Designing an antibody against a Flavobacteriaceae glutaredoxin domain

An asparagine in a loop of the target, a glutaredoxin domain-containing protein from Flavobacteriaceae, meets both chains of the starting antibody Fv. Every structure and binding verdict here comes from computation rather than experiment.

Target: MKKSTAIILFLMLCLGQQLSAQQNQSKTTPVSEKKVMIVYGSDECHHCTDTKKYLKENNIEFVFYDIDKNQEALKEMLFKLKNANISLNNLSIPVIDKQGVIFTNDIPFEAFLKKLN

Starting design: VH: QVQLVQSGAEVKKPGASVKVSCKASGYKYKFGNNHWVRQAPGQGLEWMGWIVVEAPITNYAQKVQGRVTMTADTSTSTAYMDLRSLRSDDTAVYYCARKNYDEPGYVWGQGTTVTVSS VL: DIVMTQTPLSLSVTPGQPASISCKSSQSRDMNTYSVRDYWYLQKPGQPPQLLIYEHSNRASGVPDRFSGSGSGTDFTLKISRVEAEDVGIYYCMQNNGLFNTFGQGTKVEIK

Folding the sequences together gives this model.
């Protein structure tokens, strides 16, 4: 139990799985490895709210996590960034998990939005 | 808008330590990157290191590795840089900079002059 | 250690004339697991640095279109198509390699 963080890090190398004790309790359907887009950001971030608006207007399904309010989402985001070799040095939000492809708002915002399609 | 206000100028002797503070106001995010940059008199800019607040995760430039500690207190919105075993070539203006997540750049503090002399 | 070599170190420019500043990085993109990103800053006297160009060629908000960046990685360039009096200061290239930000030595730009 006290070393579960190390086990979680190991399991996160197995693409797309949520790596916690709860993973063993989930019944996963073999039907699809498709995942809903995940948006990590903040309700106080203009680009984050504009990203949600863009996704809604384009009928793209997504889940939004506010990393200032949700500590587990913050840890999950940091782990995904590390595994994707995305530096925390100059990190911009929102951070996107598009079916296992991790990218950030680190280019002109209009170009960033186009990557969501 | 986020504004960064740094602690006042310091005069130190070789071998002493200095701790510079950087208080953010108008900051809307708890999570963030804080960077420290110094500039010796008549010299260019030198990046000293950074901290991801809330993690925390730190990374220090090789020149100061082992002598610097960067910390943050999210309850007071204040970042700190502690530089130990000071030498005369540590005389510089020390800037804090916080990543502006909506924009590609940084918000900069006003700078803190640290003078190290016998 | 990464070395950023900036040329020239000083420019004296007649107002309205172009200026060009080059930066060379000792770090190859192929030797780094992180995306390498290039930046240009202007530091005016008594002020902190101000961002001009990010991610190789993108102008920061409020930066006039007379400033342009080109190149990437090992070699990149800042151009000012028409230097104005307000452009005086020290220009720094900077490269983010995912772990560090490394500045060039600076180029002082003055008006003749």
């Amino acid at each position: 139990m006290k070393k579960s963080t190390a086990i979680i890090l190991f399991l996160m190398l197995c693409l797309g799985q949520q790596l916690s004790a709860q993973q063993n309790q989930s019944k996963t359907t073999p039907v699809s490895e498709k995942k809903v887009m995940i948006v990590y950001g903040s309700d106080e971030c203009h680009h984050c709210t504009d990203t949600k608006k863009y996704l809604k207007e384009n009928n793209i399904e997504f889940v939004f996590y506010d990393i200032d309010k949700n500590q587990e989402a913050l840890k999950e985001m940091l782990f995904k960034l590390k595994n994707a070799n995305i530096s925390l040095n100059n990190l911009s939000i929102p951070v996107i998990d598009k079916q296992g492809v991790i990218f950030t708002n680190d280019i002109p915002f209009e170009a960033f939005l186009k990557k969501l399609n | 808008q986020v504004q960064l206000v740094q602690s006042g100028a310091e005069v130190k002797k070789p071998g002493a330590s200095v701790k510079v503070s950087c208080k953010a106001s108008g900051y809307k995010y708890k999570f963030g990157n804080n960077h420290w940059v110094r500039q010796a008199p008549g010299q260019g800019l030198e990046w000293m290191g950074w901290i991801v607040v809330e993690a925390p995760i730190t990374n220090y430039a090789q020149k100061v590795q082992g002598r610097v500690t960067m910390t943050a207190d999210t309850s007071t919105s204040t970042a700190y840089m502690d530089l130990r075993s000071l030498r005369s070539d540590d005389t510089a203006v020390y800037y804090c900079a916080r990543k502006n997540y909506d924009e590609p750049g940084y918000v900069w503090g006003q700078g803190t002059t640290v003078t190290v002399s016998s | 250690d990464i070395v950023m070599t900036q040329t020239p170190l000083s420019l004296s420019v007649t107002p309205g004339q172009p200026a060009s500043i080059s930066c060379k990085s000792s770090q190859s993109r192929d030797m780094n697991t992180y995306s390498v990103r290039d930046y240009w800053y202007l530091q005016k006297p008594g002020q902190p640095p101000q961002l001009l160009i990010y991610e190789h060629s993108n102008r920061a908000s409020g930066v006039p279109d007379r400033f342009s960046g080109s190149g990437s990685g090992t070699d990149f360039t800042l151009k000012i198509s028409r230097v104005e009096a307000e452009d005086v200061g020290i220009y720094y290239c900077m490269q983010n390699n995912g772990l560090f930000n490394t500045f060039g030595q600076g180029t002082k730009v003055e008006i003749k």

Antibody residues carry H: (heavy) or L: (light), and target residues have no prefix. Numbering runs sequentially along each chain, without an antibody scheme. The asparagine is Asn89. The site also includes a hydrophobic patch around Ile67, Leu74, Met77 and Leu91, and a stretch where Cys45 leads into helical His46 and His47. Each round mutates the current lead, initially the starting design.

Round 1. What consequence would you predict for target engagement from L:R37Y?

Result: Probably stronger engagement, and this becomes the current lead. In CDR-L1, L:Arg37 forms a salt bridge with Asp106, whereas the tyrosine has no lasting partner. H:Asn33 also loses its hydrogen bond to the Asn89 backbone. These losses do not explain the gain, though a salt bridge can fail to repay the cost of stripping water from its charges.

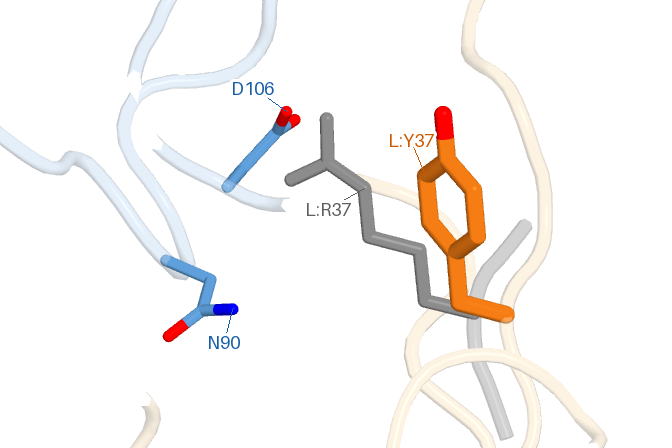
L:R37Y near Asn90 and Asp106, with the old side chain gray, the new one orange and target residues blue. Throughout, dashed lines are the polar contacts of just the one model drawn; only those that persist from model to model count as bonds in the text.

Round 2. If we introduce H:E54I+L:R29L+L:T33S, does binding go down?

Result: Yes, predicted binding drops. In CDR-H2, H:Ile54 rests against Leu74, which the glutamate only grazes. In CDR-L1, L:Ser33 lacks threonine's methyl and loosens against Asn85, while L:Leu29 stays out of contact. Packing of H:Ile57 on Leu88 and H:Asp102 on Cys45 also goes. No single mutation can be blamed.

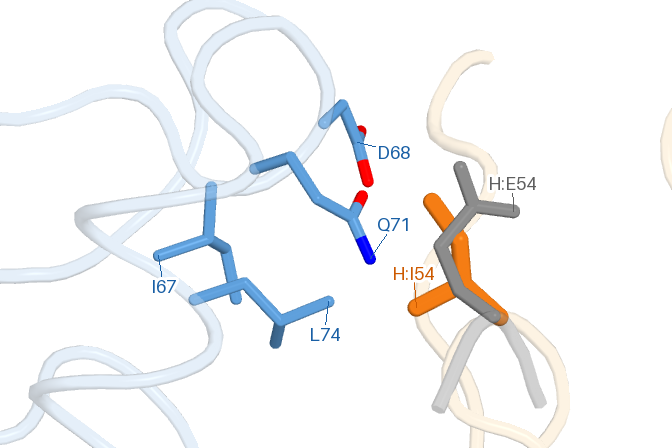
H:E54I beside Ile67, Asp68, Gln71 and Leu74.

Round 3. Is complex formation favoured or disfavoured by L:N101Y?

Result: Disfavoured, in the model. L:Asn101 in CDR-L3 hydrogen-bonds to Asn89. Tyrosine lies against that residue and bonds to its backbone and to Asn90, but H:Trp50 loses its bond to Asn89 and H:Ile57 leaves Leu88. The larger ring may gain contacts at the heavy chain's expense.

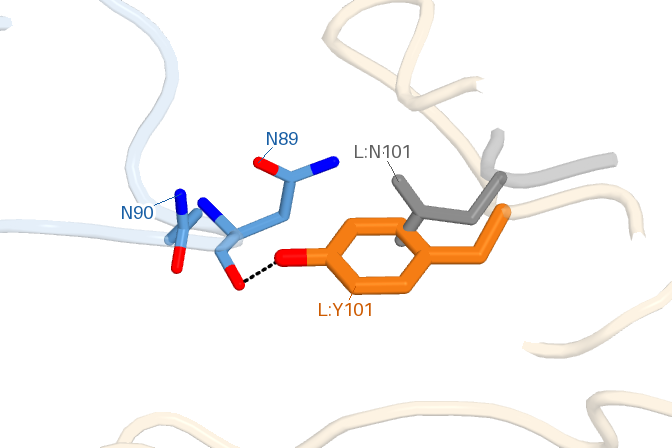
L:N101Y beside Asn89 and Asn90.

Round 4. Should H:E54I+H:D102L+L:N96G be avoided?

Result: Yes, binding is expected to fall. H:Asp102 in CDR-H3 hydrogen-bonds to the backbone of His46 and His47, while leucine merely brushes His46. Glycine removes the CDR-L3 amide that bonds to Asn89. H:Ile54 again reaches Leu74, apparently too little compensation for polar losses on both chains.

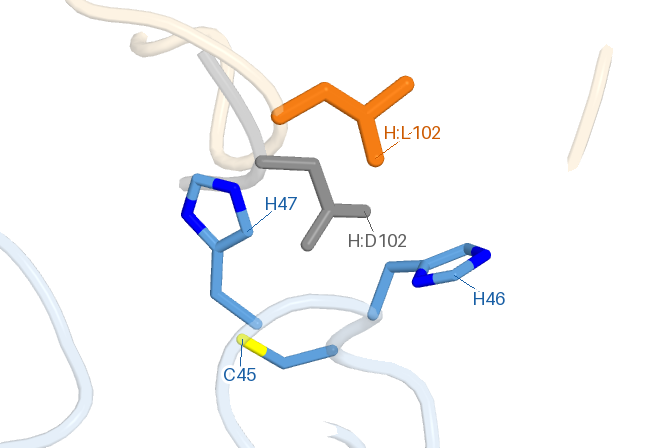
H:D102L beside Cys45, His46 and His47.

Round 5. What should H:D102S do to target engagement?

Result: Engagement is predicted to weaken. Serine retains the main-chain bond to His47 but loses aspartate's side-chain bonds to the histidines' backbone. Backbone NH groups at the start of a helix often welcome a carboxylate, and short, neutral serine is probably a poor substitute.

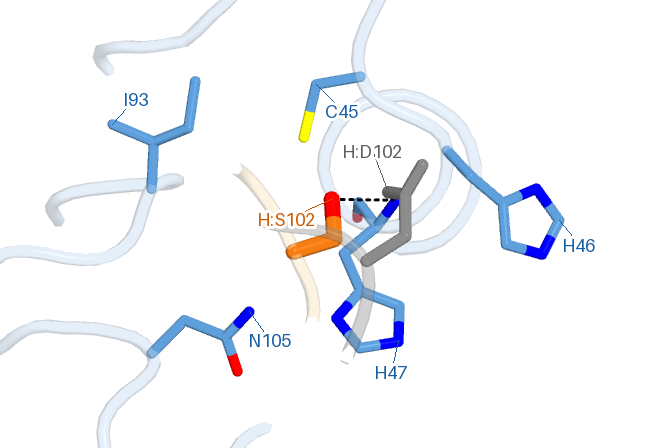
H:D102S with Cys45, His46, His47, Ile93 and Asn105.

Round 6. Does binding go down with H:D102L alone?

Result: Yes, computed binding drops sharply. Leucine leans on His46, but this position's hydrogen bonds and its contact with Cys45 vanish. Together with the serine result, this suggests that the site needs aspartate's polar grip, which hydrocarbon bulk cannot replace.

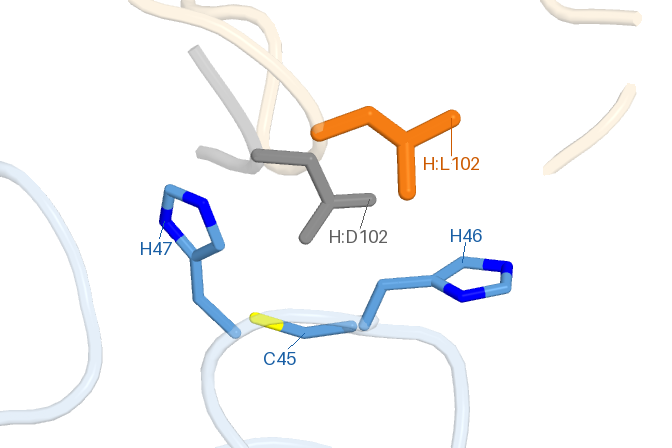
H:D102L next to Cys45, His46 and His47.

Round 7. Does L:N32P+L:T33S favour or disfavour complex formation?

Result: The prediction disfavours it. Neither L:Asn32 nor its replacement holds on to the target, and L:Ser33 gives up threonine's contact with Asn85. Proline may also constrain CDR-L1 awkwardly, but the effects cannot be separated.

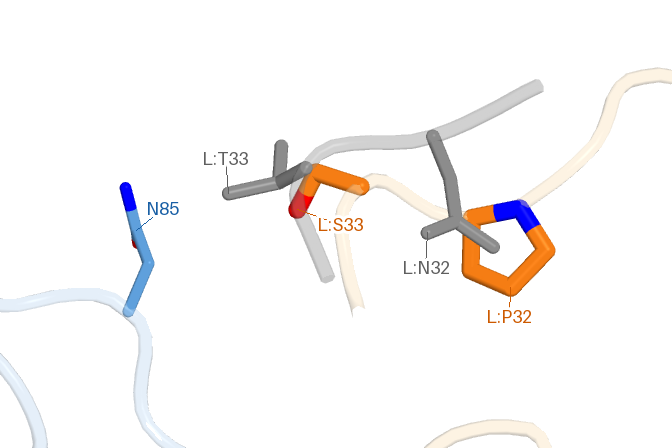
L:N32P+L:T33S near Asn85.

Round 8. Should H:K30R+H:Y101N be avoided?

Result: Not necessarily; it is predicted to be about neutral, and the current lead stays. H:Arg30 keeps the main-chain bond to Asp68, and H:Asn101 keeps the one to His47 along with packing against Ser92 and Ile93. New bonds reach the backbones of Asp68 and Ile93, but H:Asp102 loses its Cys45 contact and its bond to His46. Gains and losses may cancel.

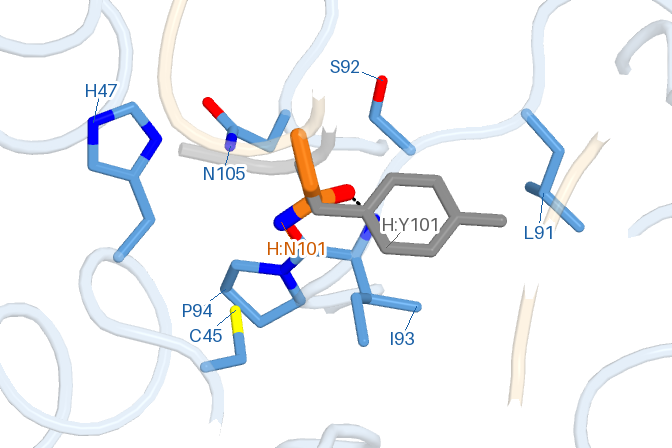
H:Y101N among target residues including His47, Ser92, Ile93 and Asn105.

Round 9. What consequence does H:A55V+H:Y101F have for engagement?

Result: Stronger engagement is predicted, and both mutations join the current lead. In CDR-H2, valine reaches Leu78, which alanine scarcely meets. In CDR-H3, phenylalanine preserves the ring's contacts with Ser92 and Ile93, and its main chain gains a bond to Asn105. Better hydrophobic fit is plausible, though neither mutation is tested alone.

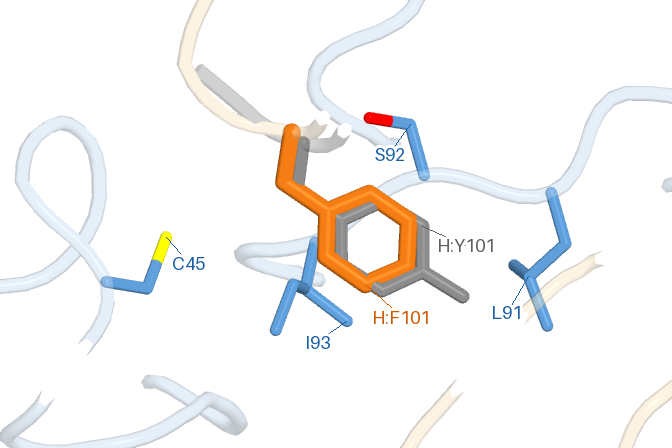
H:Y101F with Cys45, Leu91, Ser92 and Ile93.

Round 10. If we introduce H:F31W+H:F101T, does binding fall?

Result: Yes, modelled binding falls steeply. H:Phe31 in CDR-H1 nestles among Ile67, Leu74, Met77, Leu91 and Ile93. Tryptophan retains only Ile67 and Leu91 and loses the main-chain bond to Asp68, suggesting that it is too large. H:Thr101 still meets Ile93 but loses Ser92 and the bonds to His47 and Asn105, so either mutation could contribute.

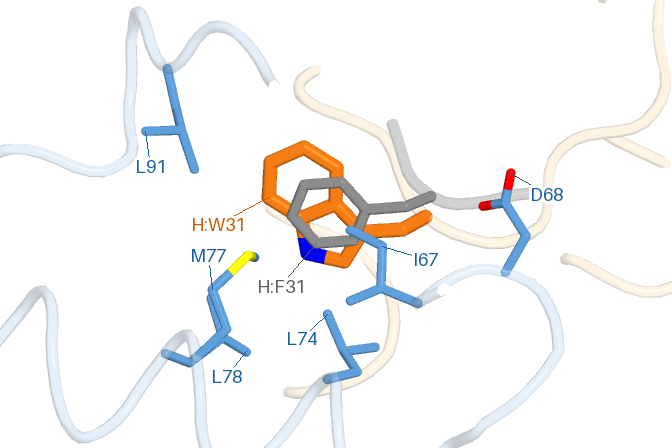
H:F31W with Ile67, Asp68, Leu74, Met77, Leu78 and Leu91, the old binder overlaid on the new pose.

Round 11. Is complex formation favoured or disfavoured by L:M31N?

Result: Neither; predicted formation is essentially unaffected, and the mutation is not kept. Neither side chain at this CDR-L1 position stays in contact with the target, which probably explains why the change in polarity matters so little.

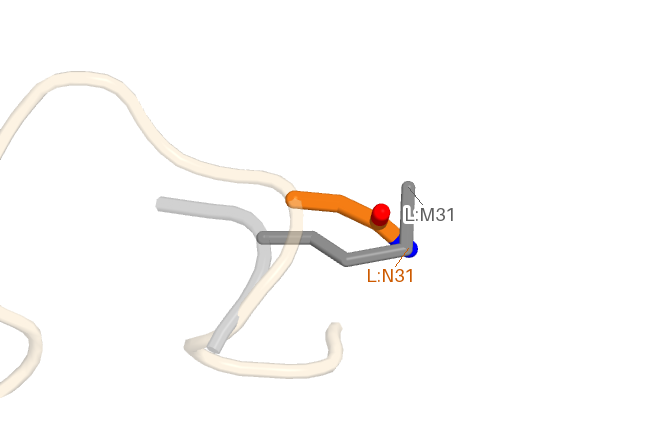
L:M31N, with no target residue near enough to draw.

Round 12. Should H:Y29F+H:F31M+L:N96G be avoided?

Result: Yes, predicted binding is far weaker. The antibody adopts a different pose. H:Phe29 loses tyrosine's contacts with Glu44 and Cys45, H:Met31 leaves the hydrophobic patch, and L:Gly96 no longer holds Asn89. Altering several anchors together may undermine the original orientation, but the rearrangement obscures each mutation's share.

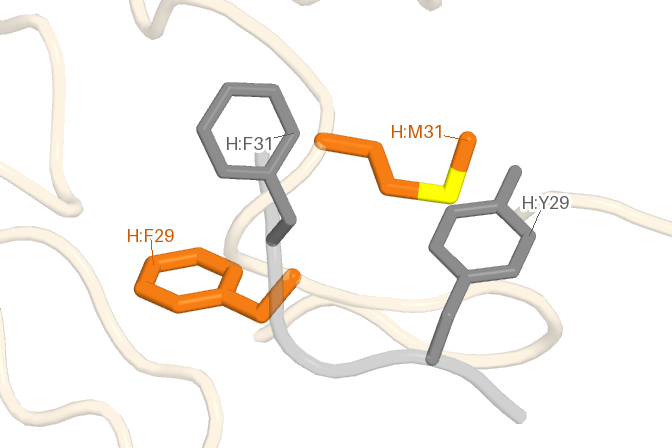
H:Y29F+H:F31M, with the old binder overlaid on the new pose and no target residue near enough to draw.

Round 13. What would you predict for engagement after H:K30I+H:N33L+H:V52I?

Result: It is expected to strengthen, and this becomes the current lead. In CDR-H1, H:Leu33 trades asparagine's bonds to the Asn89 and Leu91 backbone for packing against Asn90 and Leu91. In CDR-H2, the longer H:Ile52 settles against Leu88 as H:Ile57 lets go. H:Ile30 preserves lysine's contacts with Asp68. Nonpolar side chains plausibly suit this leucine-bearing loop, although the credit belongs to the set.

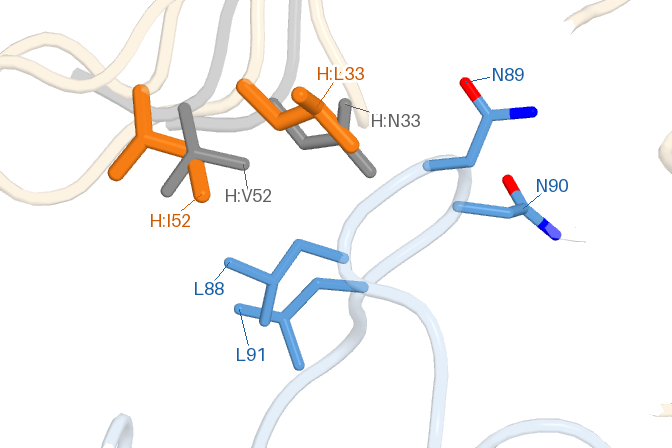
H:N33L+H:V52I beside Leu88, Asn89, Asn90 and Leu91.

Round 14. Does binding go down with L:T33S+L:F100T?

Result: No, computed binding holds about steady, and the current lead is unchanged. L:Ser33 again loosens against Asn85. In CDR-L3, L:Thr100 bonds to Asn89 through its main chain just as phenylalanine does, which may be why the ring is dispensable.

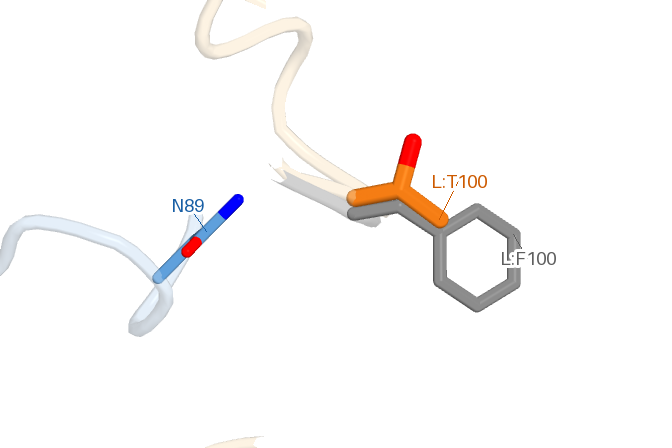
L:F100T beside Asn89.

Round 15. Is complex formation favoured or disfavoured by H:F31M+L:L99N?

Result: Strongly disfavoured, by prediction. Methionine keeps Ile67 and Leu74 but loses Met77, Leu91 and Ile93. The pose shifts, and H:Ile30 loses its bond to Asp68. L:Asn99, like the leucine, only skims the target. A flexible chain failing to fill the ring's space is the likelier cause, though it is not isolated.

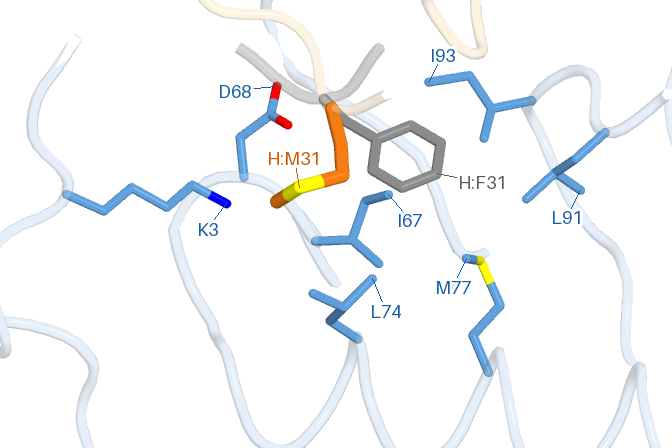
H:F31M among target residues including Ile67, Leu74, Met77, Leu91 and Ile93.

Round 16. Should H:E54I+L:F100T be avoided?

Result: Not necessarily; it is roughly neutral in the model and is not carried forward. Isoleucine removes a negative charge near Asp68 while keeping contact with Leu74, but L:Thr100 this time loses the main-chain bond to Asn89. Relief of repulsion may offset that loss, or both may matter little.

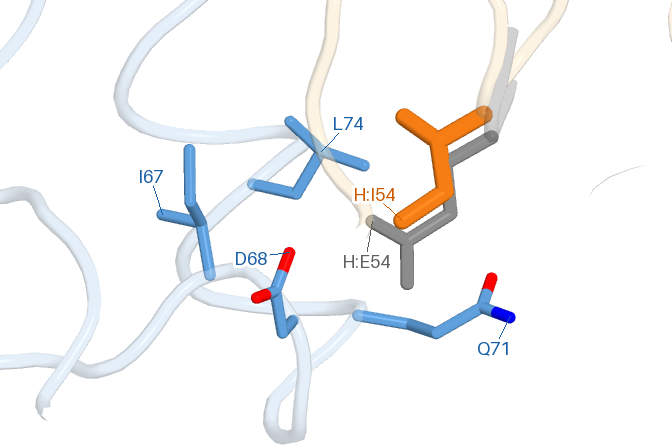
H:E54I with Ile67, Asp68, Gln71 and Leu74.

Round 17. What should H:E103G+L:N97R+L:L99N do to engagement?

Result: Much weaker engagement is predicted. L:Asn99 gains a hydrogen bond to Ser87, L:Arg97 finds no stable partner, and H:Gly103 remains at the fringe near His47. Elsewhere, H:Phe31 loses Met77 and Ile93, and H:Ile30 stops packing against Asp68. Local contacts do not explain so large a drop; a looser CDR-H3 or the altered charge may act indirectly.

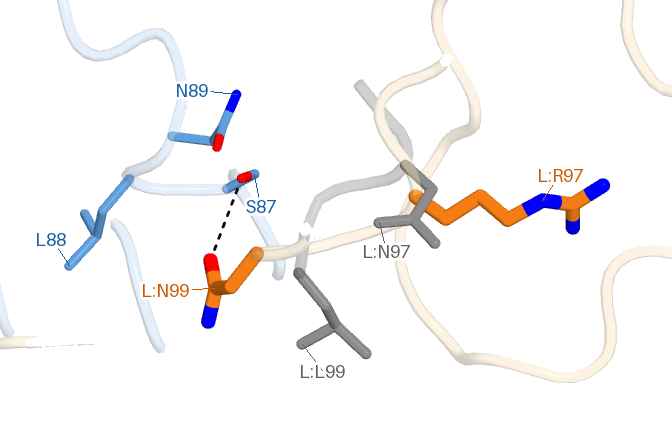
L:N97R+L:L99N near Ser87, Leu88 and Asn89.

The best design overall comes from round 13 and carries H:K30I+H:N33L+H:V52I+H:A55V+H:Y101F+L:R37Y. It is predicted to bind far better than the start, with a confidently modelled interface.

Final design: VH: QVQLVQSGAEVKKPGASVKVSCKASGYKYIFGLNHWVRQAPGQGLEWMGWIIVEVPITNYAQKVQGRVTMTADTSTSTAYMDLRSLRSDDTAVYYCARKNFDEPGYVWGQGTTVTVSS VL: DIVMTQTPLSLSVTPGQPASISCKSSQSRDMNTYSVYDYWYLQKPGQPPQLLIYEHSNRASGVPDRFSGSGSGTDFTLKISRVEAEDVGIYYCMQNNGLFNTFGQGTKVEIK

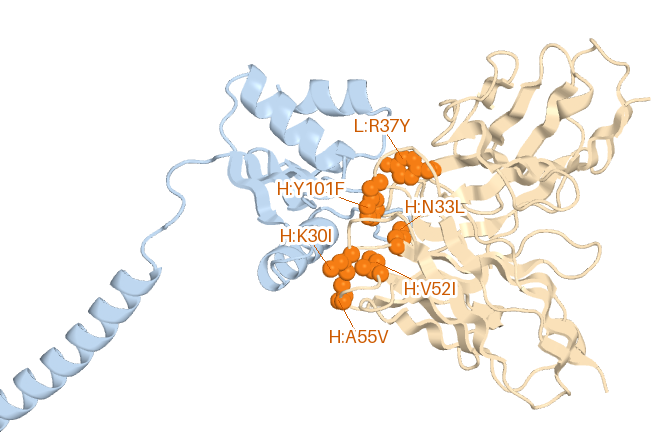
The whole final complex, with the target pale blue, the binder pale orange and side chains that differ from the start as orange spheres.

What does this target want? The predictions favour aspartate at H:102, bonding to the backbone of His46 and His47, and phenylalanine at H:31, filling the hydrophobic patch. Single mutations support the first. The second is inferred from combinations, all of which fare far worse when that ring is replaced.

Around Asn89, the predictions favour keeping the hydrogen bonds from H:His35, H:Trp50 and the compact amides L:Asn96 and L:Asn101. Nearby they favour nonpolar packing, gained or retained in groups of mutations: H:Leu33 against Leu91, H:Ile52 against Leu88, H:Val55 against Leu78 and H:Phe101 against Ile93. Tyrosine is preferred to arginine at L:37, while H:30 and L:100, which bond through their main chains, appear more tolerant.

The predictions argue against serine or leucine at H:102, tryptophan or methionine at H:31, tyrosine at L:101 and, less certainly, glycine at L:96. A new contact is unlikely to help if the same change unsettles these anchors.